# Mutating a minibinder against sporulation protein SsgA

The target was sporulation protein SsgA from Amycolatopsis.

Target sequence: MSEYVLPPSGPGGGAGYSTCSHPMDFAVLCVVNGRAEVRGHFSYDSRDPYTVRAFFAQGEDDFVEWVFGRDLLADGLLRPAGHGDIRIRPSSDDHALIVIELTSPFGTAVLAAPRQALEEFLACAAEIVPFGEEHRLLDWDSELERLLAGER

Starting binder sequence: MRRPYIYPIGPTIYRNGKPIFSRYTYYLRYYDDDGNLVDEEIARKVYNYEEDPEIIPELFDEIFFGRR

Here is the predicted structure of the unmutated complex.
Amino acid sequence: MSEYVLPPSGPGGGAGYSTCSHPMDFAVLCVVNGRAEVRGHFSYDSRDPYTVRAFFAQGEDDFVEWVFGRDLLADGLLRPAGHGDIRIRPSSDDHALIVIELTSPFGTAVLAAPRQALEEFLACAAEIVPFGEEHRLLDWDSELERLLAGER
Amino acid sequence: MRRPYIYPIGPTIYRNGKPIFSRYTYYLRYYDDDGNLVDEEIARKVYNYEEDPEIIPELFDEIFFGRR
């Protein structure tokens, strides 16, 4: 039984949005010693219905956040999928694992994540916003304002 | 019929709870009324550095590989 906390359902504090969060441990796959583990979690927020955020940490205050498409994650559970600096695919060696490749100017991190945890996360996210219905939650003027402001 | 949406893809590295590096691409994605992706283009690329650039590769290695 996982110790993961289920995300809240329905609006948080009357804001009219919902979130999912799912912790998981990643195994780091590298040529020298593919044994390191990284703690982290995935997060979904209905205000950004097309995206997910992955967080990777070794300590409390030092971490990496990676933003990418929810559809990319879902596709990667079924077959190799990639977009920009991210590739996701089922592990050929262990069906219970999903391989996530993260490319940066400083190197490529290749991680193995538990399939079941990713499926639970995506199921939670899909209950909030079904795939193919993300467009019903966005307003173009608000998205343009976000881009032009450079941040939230 | 197209309805562009904007979202970033890429990393942000945090030290002591503060963002010190970001490298991401904003995509404009165009969806039809049924929610199918019909086109995509890059709108903007962003690089932000807030700290000494030498610390950023060291932190990346520490986080992902546990290595110093």

All structures and binding outcomes here came from prediction, and none was checked by experiment.

## 1. Y14->H and R23->K

The predicted effect of Y14->H with R23->K was favorable for binding. In the binder's first strand, H14 did what tyrosine had done, pairing backbones with target F63, resting against it and hydrogen bonding to target E65. In the second strand, K23 kept the arginine's contact with target P105 and added a salt bridge to target D85, while binder F21 also reached P105. The new charge pair was a plausible source of the gain, though the mutations were not separated here. This design became the parent sequence.

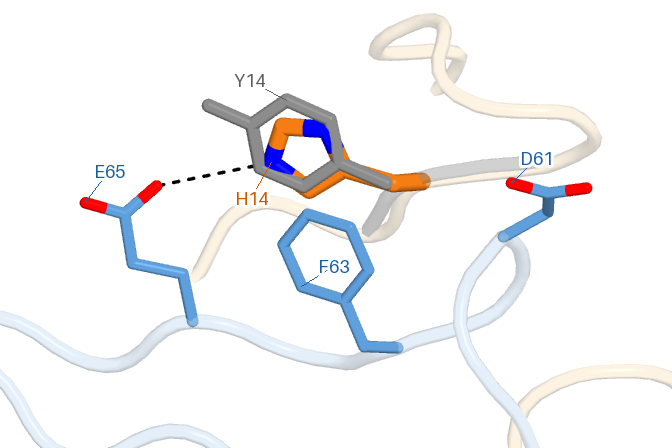
Y14->H beside target D61, F63 and E65, with the old side chain in gray, the new one in orange and target residues in blue. Throughout, dashed lines are the polar contacts of just the one model drawn; the text follows the consensus of the predictions, so the two can differ.

## 2. F21->I

With F21->I in place, modelled binding was far weaker than for the parent sequence. In the binder's second strand, phenylalanine had lain against both P105 and F106 of a target loop, whereas isoleucine reached only F106. Contacts shifted elsewhere too, including loss of the hydrogen bond from binder I63 to the backbone of target Q58. A broad aromatic ring probably covered this loop better than a short branched chain. F21 was retained.

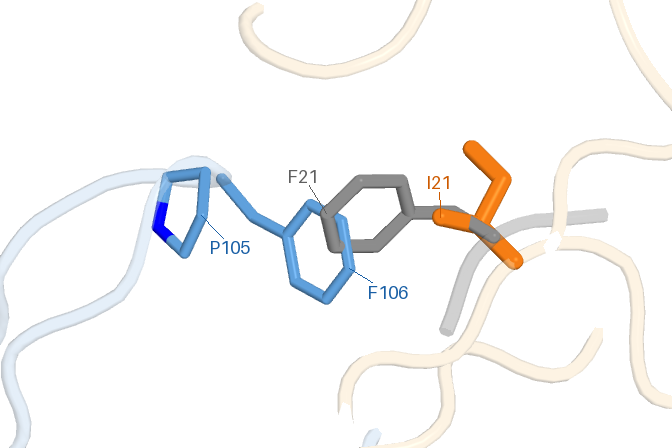
F21->I next to target P105 and F106.

## 3. I9->S

Computed results for I9->S suggested essentially unchanged binding. Isoleucine in the binder's first strand had touched target F68 and H83. Serine kept F68, gave up H83 and hydrogen bonded to target D85. Nearby, binder Y7 lost its contacts with target T51 and G69, while binder R2 and Y5 found target D71. Polar gains may have offset lost packing. The mutation was not kept.

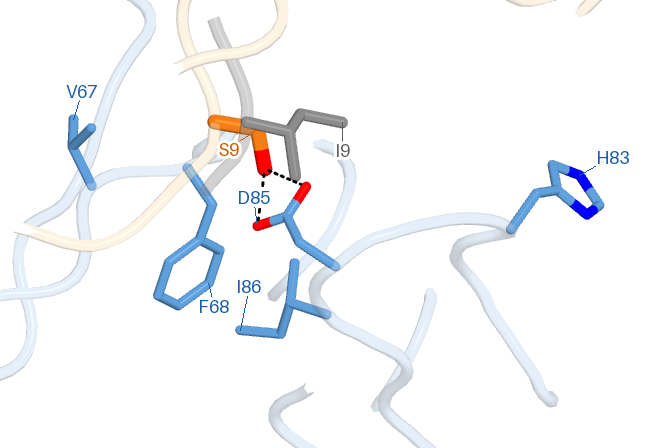
I9->S among target V67, F68, H83, D85 and I86.

## 4. I63->M

I63->M was predicted to be strongly unfavorable for binding. From the binder's helix, isoleucine had nestled among target F56, A57, Q58, F63 and V64, with a hydrogen bond to the Q58 backbone. Methionine touched only Q58 and V64, and neighboring binder F64 lost target V64. The compact, branched shape apparently suited this site better than a flexible chain, and I63 stayed.

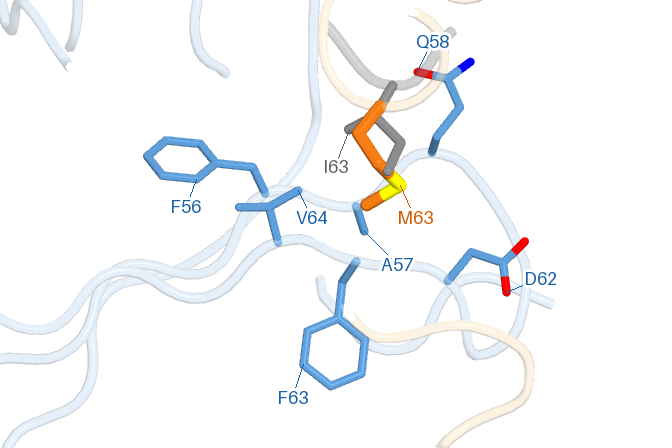
I63->M among target F56, A57, Q58, D62, F63 and V64.

## 5. G66->S

With G66->S, predicted binding fell below that of the parent sequence. Neither residue made a lasting target contact from this loop after the binder's helix, so direct contacts did not explain the decline. Within the helix, F60 lost target G107 and I63 lost target F56. Glycine may have allowed a backbone turn that helped seat the helix. The mutation was dropped.

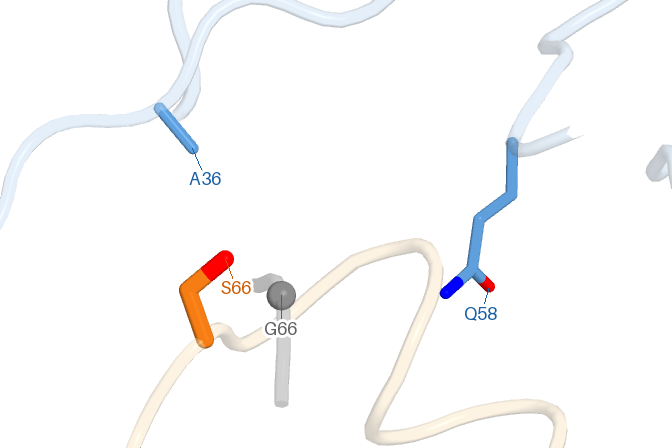
G66->S with target A36 and Q58.

## 6. H14->Y and I63->F

Modelling H14->Y with I63->F pointed to much poorer binding. Binder Y14 kept the pairing with target F63 but lacked the hydrogen bond to target E65. Phenylalanine at binder position 63 touched most of the same target residues as isoleucine and added D62, yet lost F56 and the hydrogen bond to the Q58 backbone. Those losses echoed step 4 and suggested another poor fit, although the pair left the cause uncertain. Neither mutation was kept.

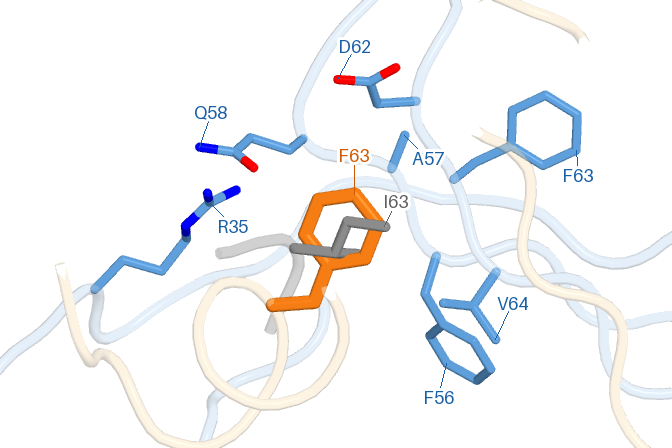
I63->F surrounded by target R35, F56, A57, Q58, D62, F63 and V64.

## 7. Y24->W

The computed effect of Y24->W was unfavorable for binding. Tyrosine in the binder's second strand had only grazed target V67. Tryptophan pressed against it more fully, but binder Y7 lost target T51. The larger ring may have disturbed the neighboring strand, though the contacts gave no clear explanation. The parent sequence was unchanged.

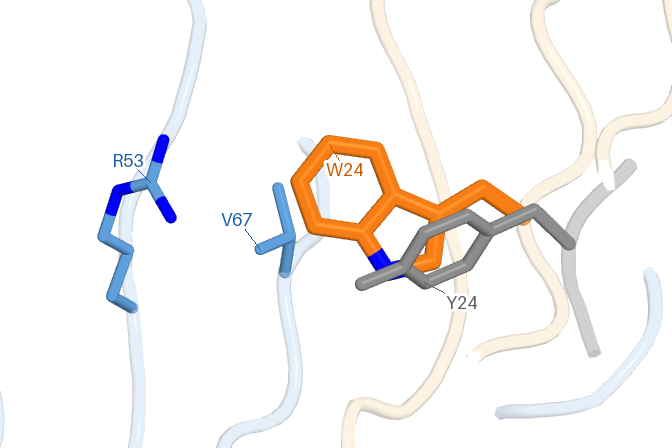
Y24->W near target R53 and V67.

## 8. G10->A

With G10->A, binding was expected to be far weaker than for the parent sequence. G10 lay midway along the binder's first strand, forming backbone hydrogen bonds with target V67. The alanine variant could not be placed reliably on the target, so its contacts were unknown. Glycine has no side chain, and even a methyl group may have been too much where the strands met. G10 was retained.

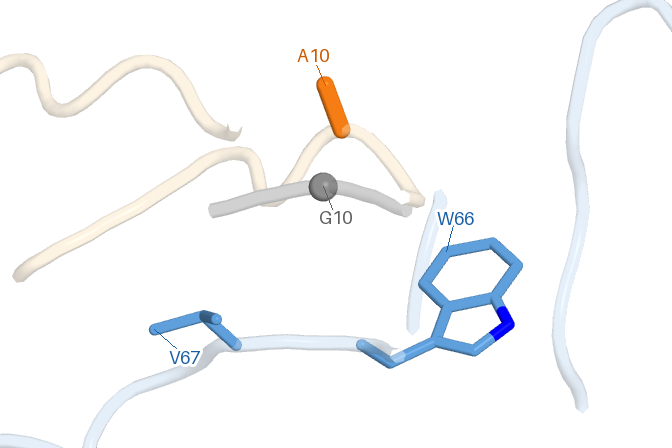
G10->A beside target W66 and V67.

## 9. P4->I and F21->I

Predictions for P4->I with F21->I suggested poorer binding. In the binder's N-terminal loop, proline had brushed target L138, and isoleucine made similarly faint contact with target W140, E143 and L147. Binder I21 again held target F106 without P105. Since F21->I had been damaging alone, it could account for the decline, and the milder drop here was only a hint that I4 compensated. Both mutations were discarded.

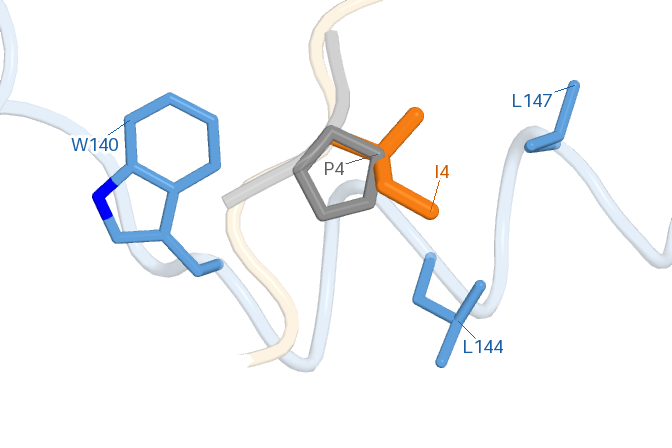
P4->I near target W140, L144 and L147.

## 10. G10->M and E62->N

G10->M with E62->N was predicted to be highly unfavorable for binding. In the parent sequence, binder G10 had paired with target V67, while E62 in the binder's helix had only skimmed target Q58. The variant had no dependable bound arrangement. Because alanine alone had done the same, a side chain at position 10 was the likely cause, and nothing could be concluded about N62. Neither was carried forward.

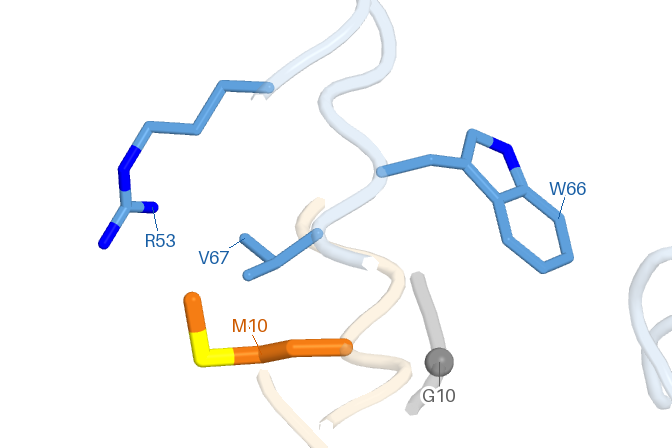
G10->M with target R53, W66 and V67.

## 11. P57->K

With P57->K, modelled binding was stronger than for the parent sequence. Both proline and lysine lay against target F106 from the binder's helix, and lysine formed no salt bridge with the target. Binder Y49 joined the contact with F106, while binder F60 lost target S104 and binder F65 lost target V31. Replacing proline may have let the helix settle better, with the lysine's long hydrocarbon stem still covering the ring. This design became the parent sequence.

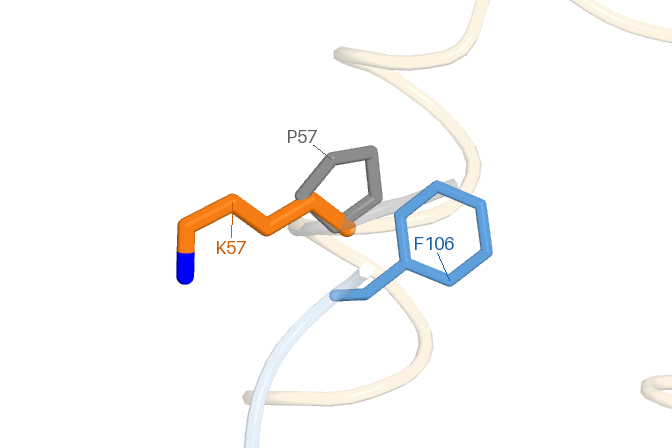
P57->K against target F106.

## 12. I9->M and F65->G

Modelling I9->M with F65->G suggested weaker binding. Binder M9 kept the isoleucine's contacts with target F68 and H83 and extended to I86. At the end of the binder's helix, F65 had rested on target V28 and A109, whereas glycine came only marginally near target V31 and R35. Binder Y7 and E40 also lost target H83. Removing the ring seemed the likelier cost, but neither mutation was tried alone. Both were dropped.

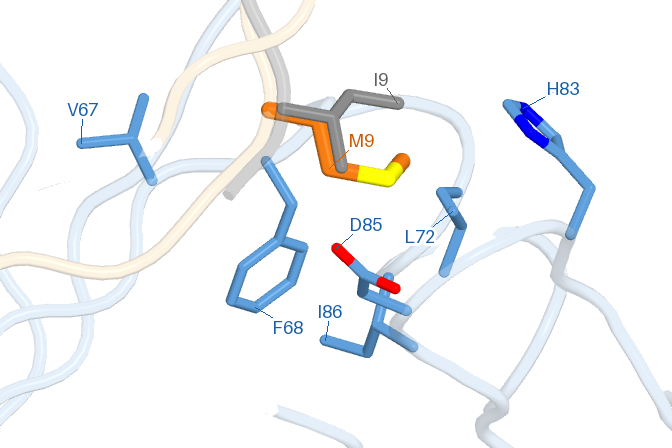
I9->M among target V67, F68, L72, H83, D85 and I86.

## 13. H14->Y

The predicted effect of H14->Y was neutral for binding. Both residues paired with target F63 and leaned against it. Tyrosine also hydrogen bonded to target E65, which histidine no longer did in this parent sequence, without evident benefit. Although the background differed, this tolerance pointed toward R23->K as the useful mutation in step 1 and I63->F as the harmful one in step 6. H14 stayed.

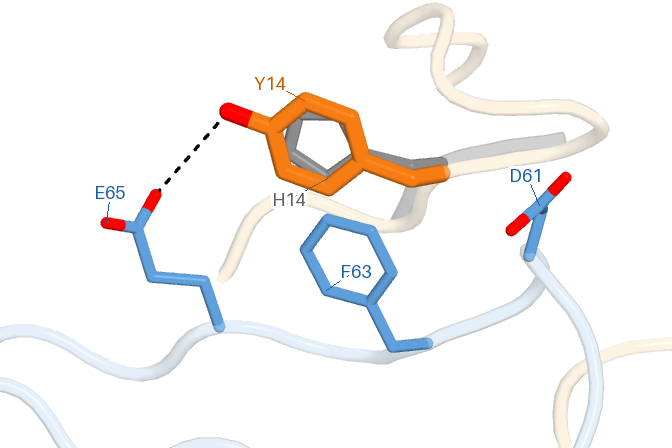
H14->Y beside target D61, F63 and E65.

## 14. R68->H

With R68->H, computed binding was about the same as for the parent sequence. Neither side chain engaged the target consistently from the binder's last position, which probably explained why the loss of charge mattered so little. The mutation was not adopted.

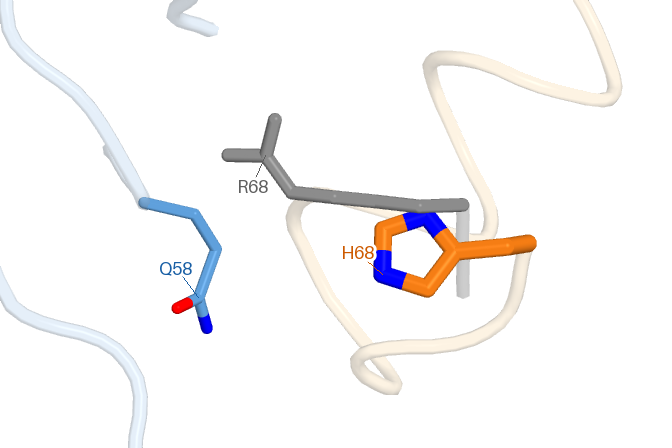
R68->H shown with target Q58.

## 15. P8->V

Predictions for P8->V indicated better binding. Proline in the binder's first strand had only lightly touched target T51, V67 and F68, while valine made firm contact with V67. Valine favors strands and restores the backbone NH that proline lacks, so it may have steadied the segment leading into G10. The N-terminal contacts also rearranged: binder R2 gained salt bridges with target D71 and E134 and touched G132, as binder Y5 left target L138 and binder Y7 left target Y50 and T51. This design became the parent sequence.

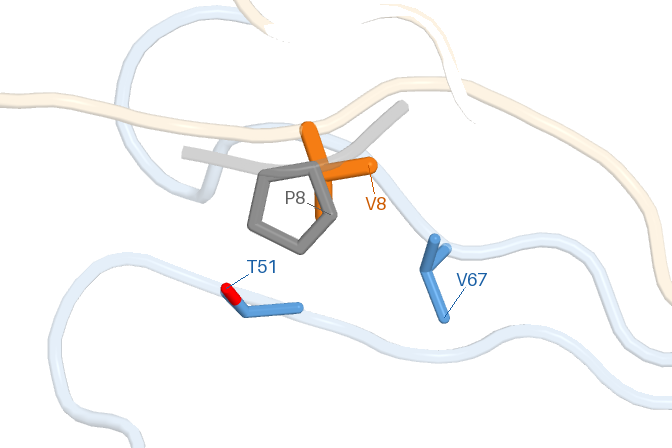
P8->V next to target T51 and V67.

## 16. P4->D

P4->D was predicted to be unfavorable for binding. In the binder's N-terminal loop, proline had made glancing contact with target W140, and aspartate did little more with target L138 and L144. Binder Y5 and Y7 gained hydrogen bonds, but binder R2 lost target D71, G132 and E134. A negative charge may have been unwelcome beside this hydrophobic patch in an acidic part of the target. P4 was retained.

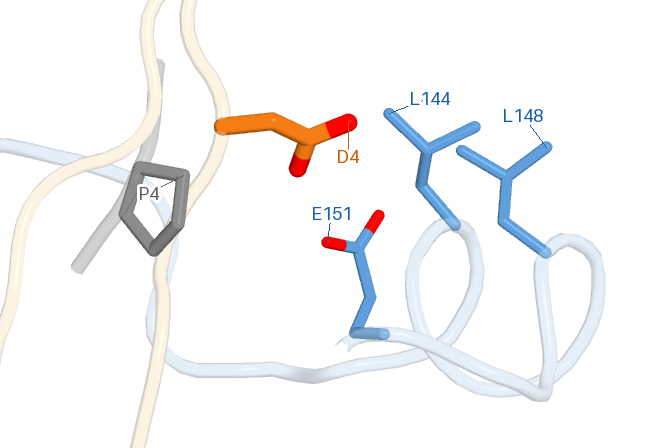
P4->D with target L144, L148 and E151, the old binder overlaid on the new pose.

## 17. V8->P and K45->E

With V8->P and K45->E, expected binding was weaker than for the parent sequence. Returning to proline loosened the contact with target V67, and binder R2 again lost its salt bridges. In the binder's third strand, K45 had hovered near target L147, G150 and E151, whereas glutamate made no persistent contact. Undoing step 15 could explain the decline, though repulsion from target E151 might have contributed. Neither mutation was kept.

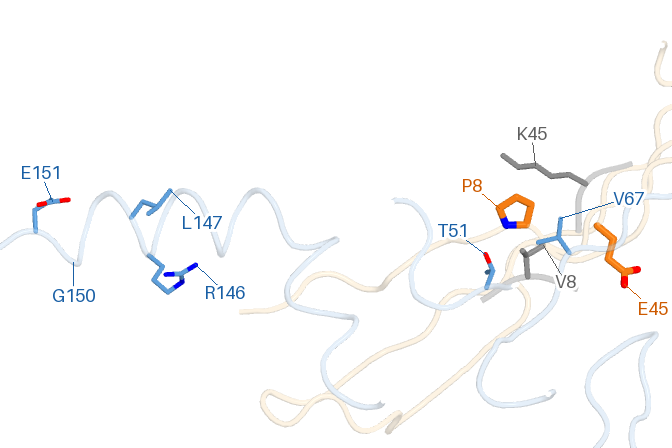
V8->P and K45->E with target T51, V67, R146, L147, G150 and E151.

## 18. R3->L

Modelling R3->L suggested little change in binding. Arginine in the binder's N-terminal loop had lain against target H135, and leucine found no stable partner. Binder R2 took over H135 and gave up target D71, G132 and E134. Since those salt bridges vanished without clear cost, they were probably not the main reason for the outcomes of steps 15 to 17. The parent sequence stood.

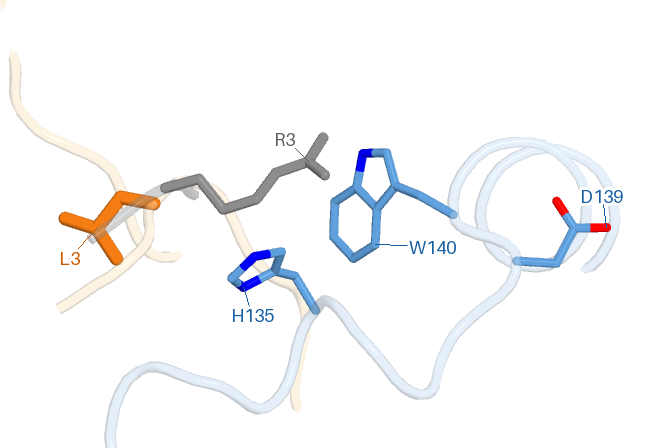
R3->L near target H135, D139 and W140.

## The final design

The best design came from step 15 and carried P8->V, Y14->H, R23->K and P57->K. Its interface was modelled with confidence, and its predicted binding was far better than that of the starting binder.

Final binder sequence: MRRPYIYVIGPTIHRNGKPIFSKYTYYLRYYDDDGNLVDEEIARKVYNYEEDPEIIKELFDEIFFGRR

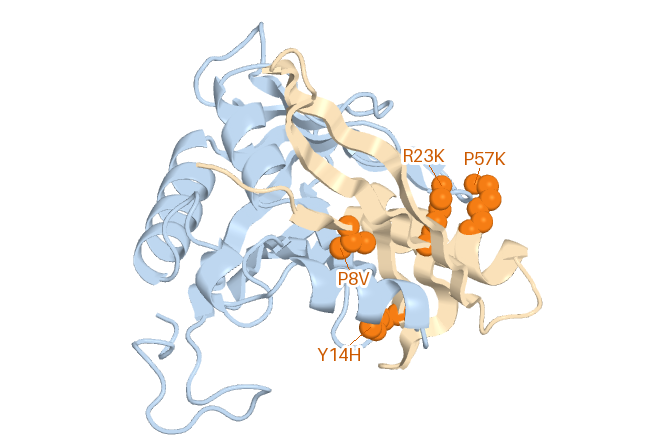
The final complex, with the target in pale blue, the binder in pale orange and side chains that differ from the start as orange spheres.

## What the predictions favored for SsgA

The predictions favored a binder strand pairing through positions 10, 12 and 14 with target V67, E65 and F63. Position 10 called for glycine, and valine outperformed proline at 8. Position 9 accepted isoleucine or serine, and 14 accepted histidine or tyrosine.

Beside that strand, the models favored a hydrophobic helix face, with branched I63 against target F56, F63 and V64. Binder F60, F64 and F65 extended this face over target W66, L102, A109 and V28, although none was varied alone. Around target P105 and F106, the preferred binder residues were aromatic F21, lysine rather than proline at 57, and probably K23, within reach of target D85.

The predictions argued against a side chain at binder position 10, methionine and probably phenylalanine at 63, isoleucine at 21, tryptophan at 24, serine at 66 and aspartate at 4. Terminal positions 3 and 68 tolerated the mutations tried, and keeping the central strand and helix seated appeared to matter more than adding contacts at the edges.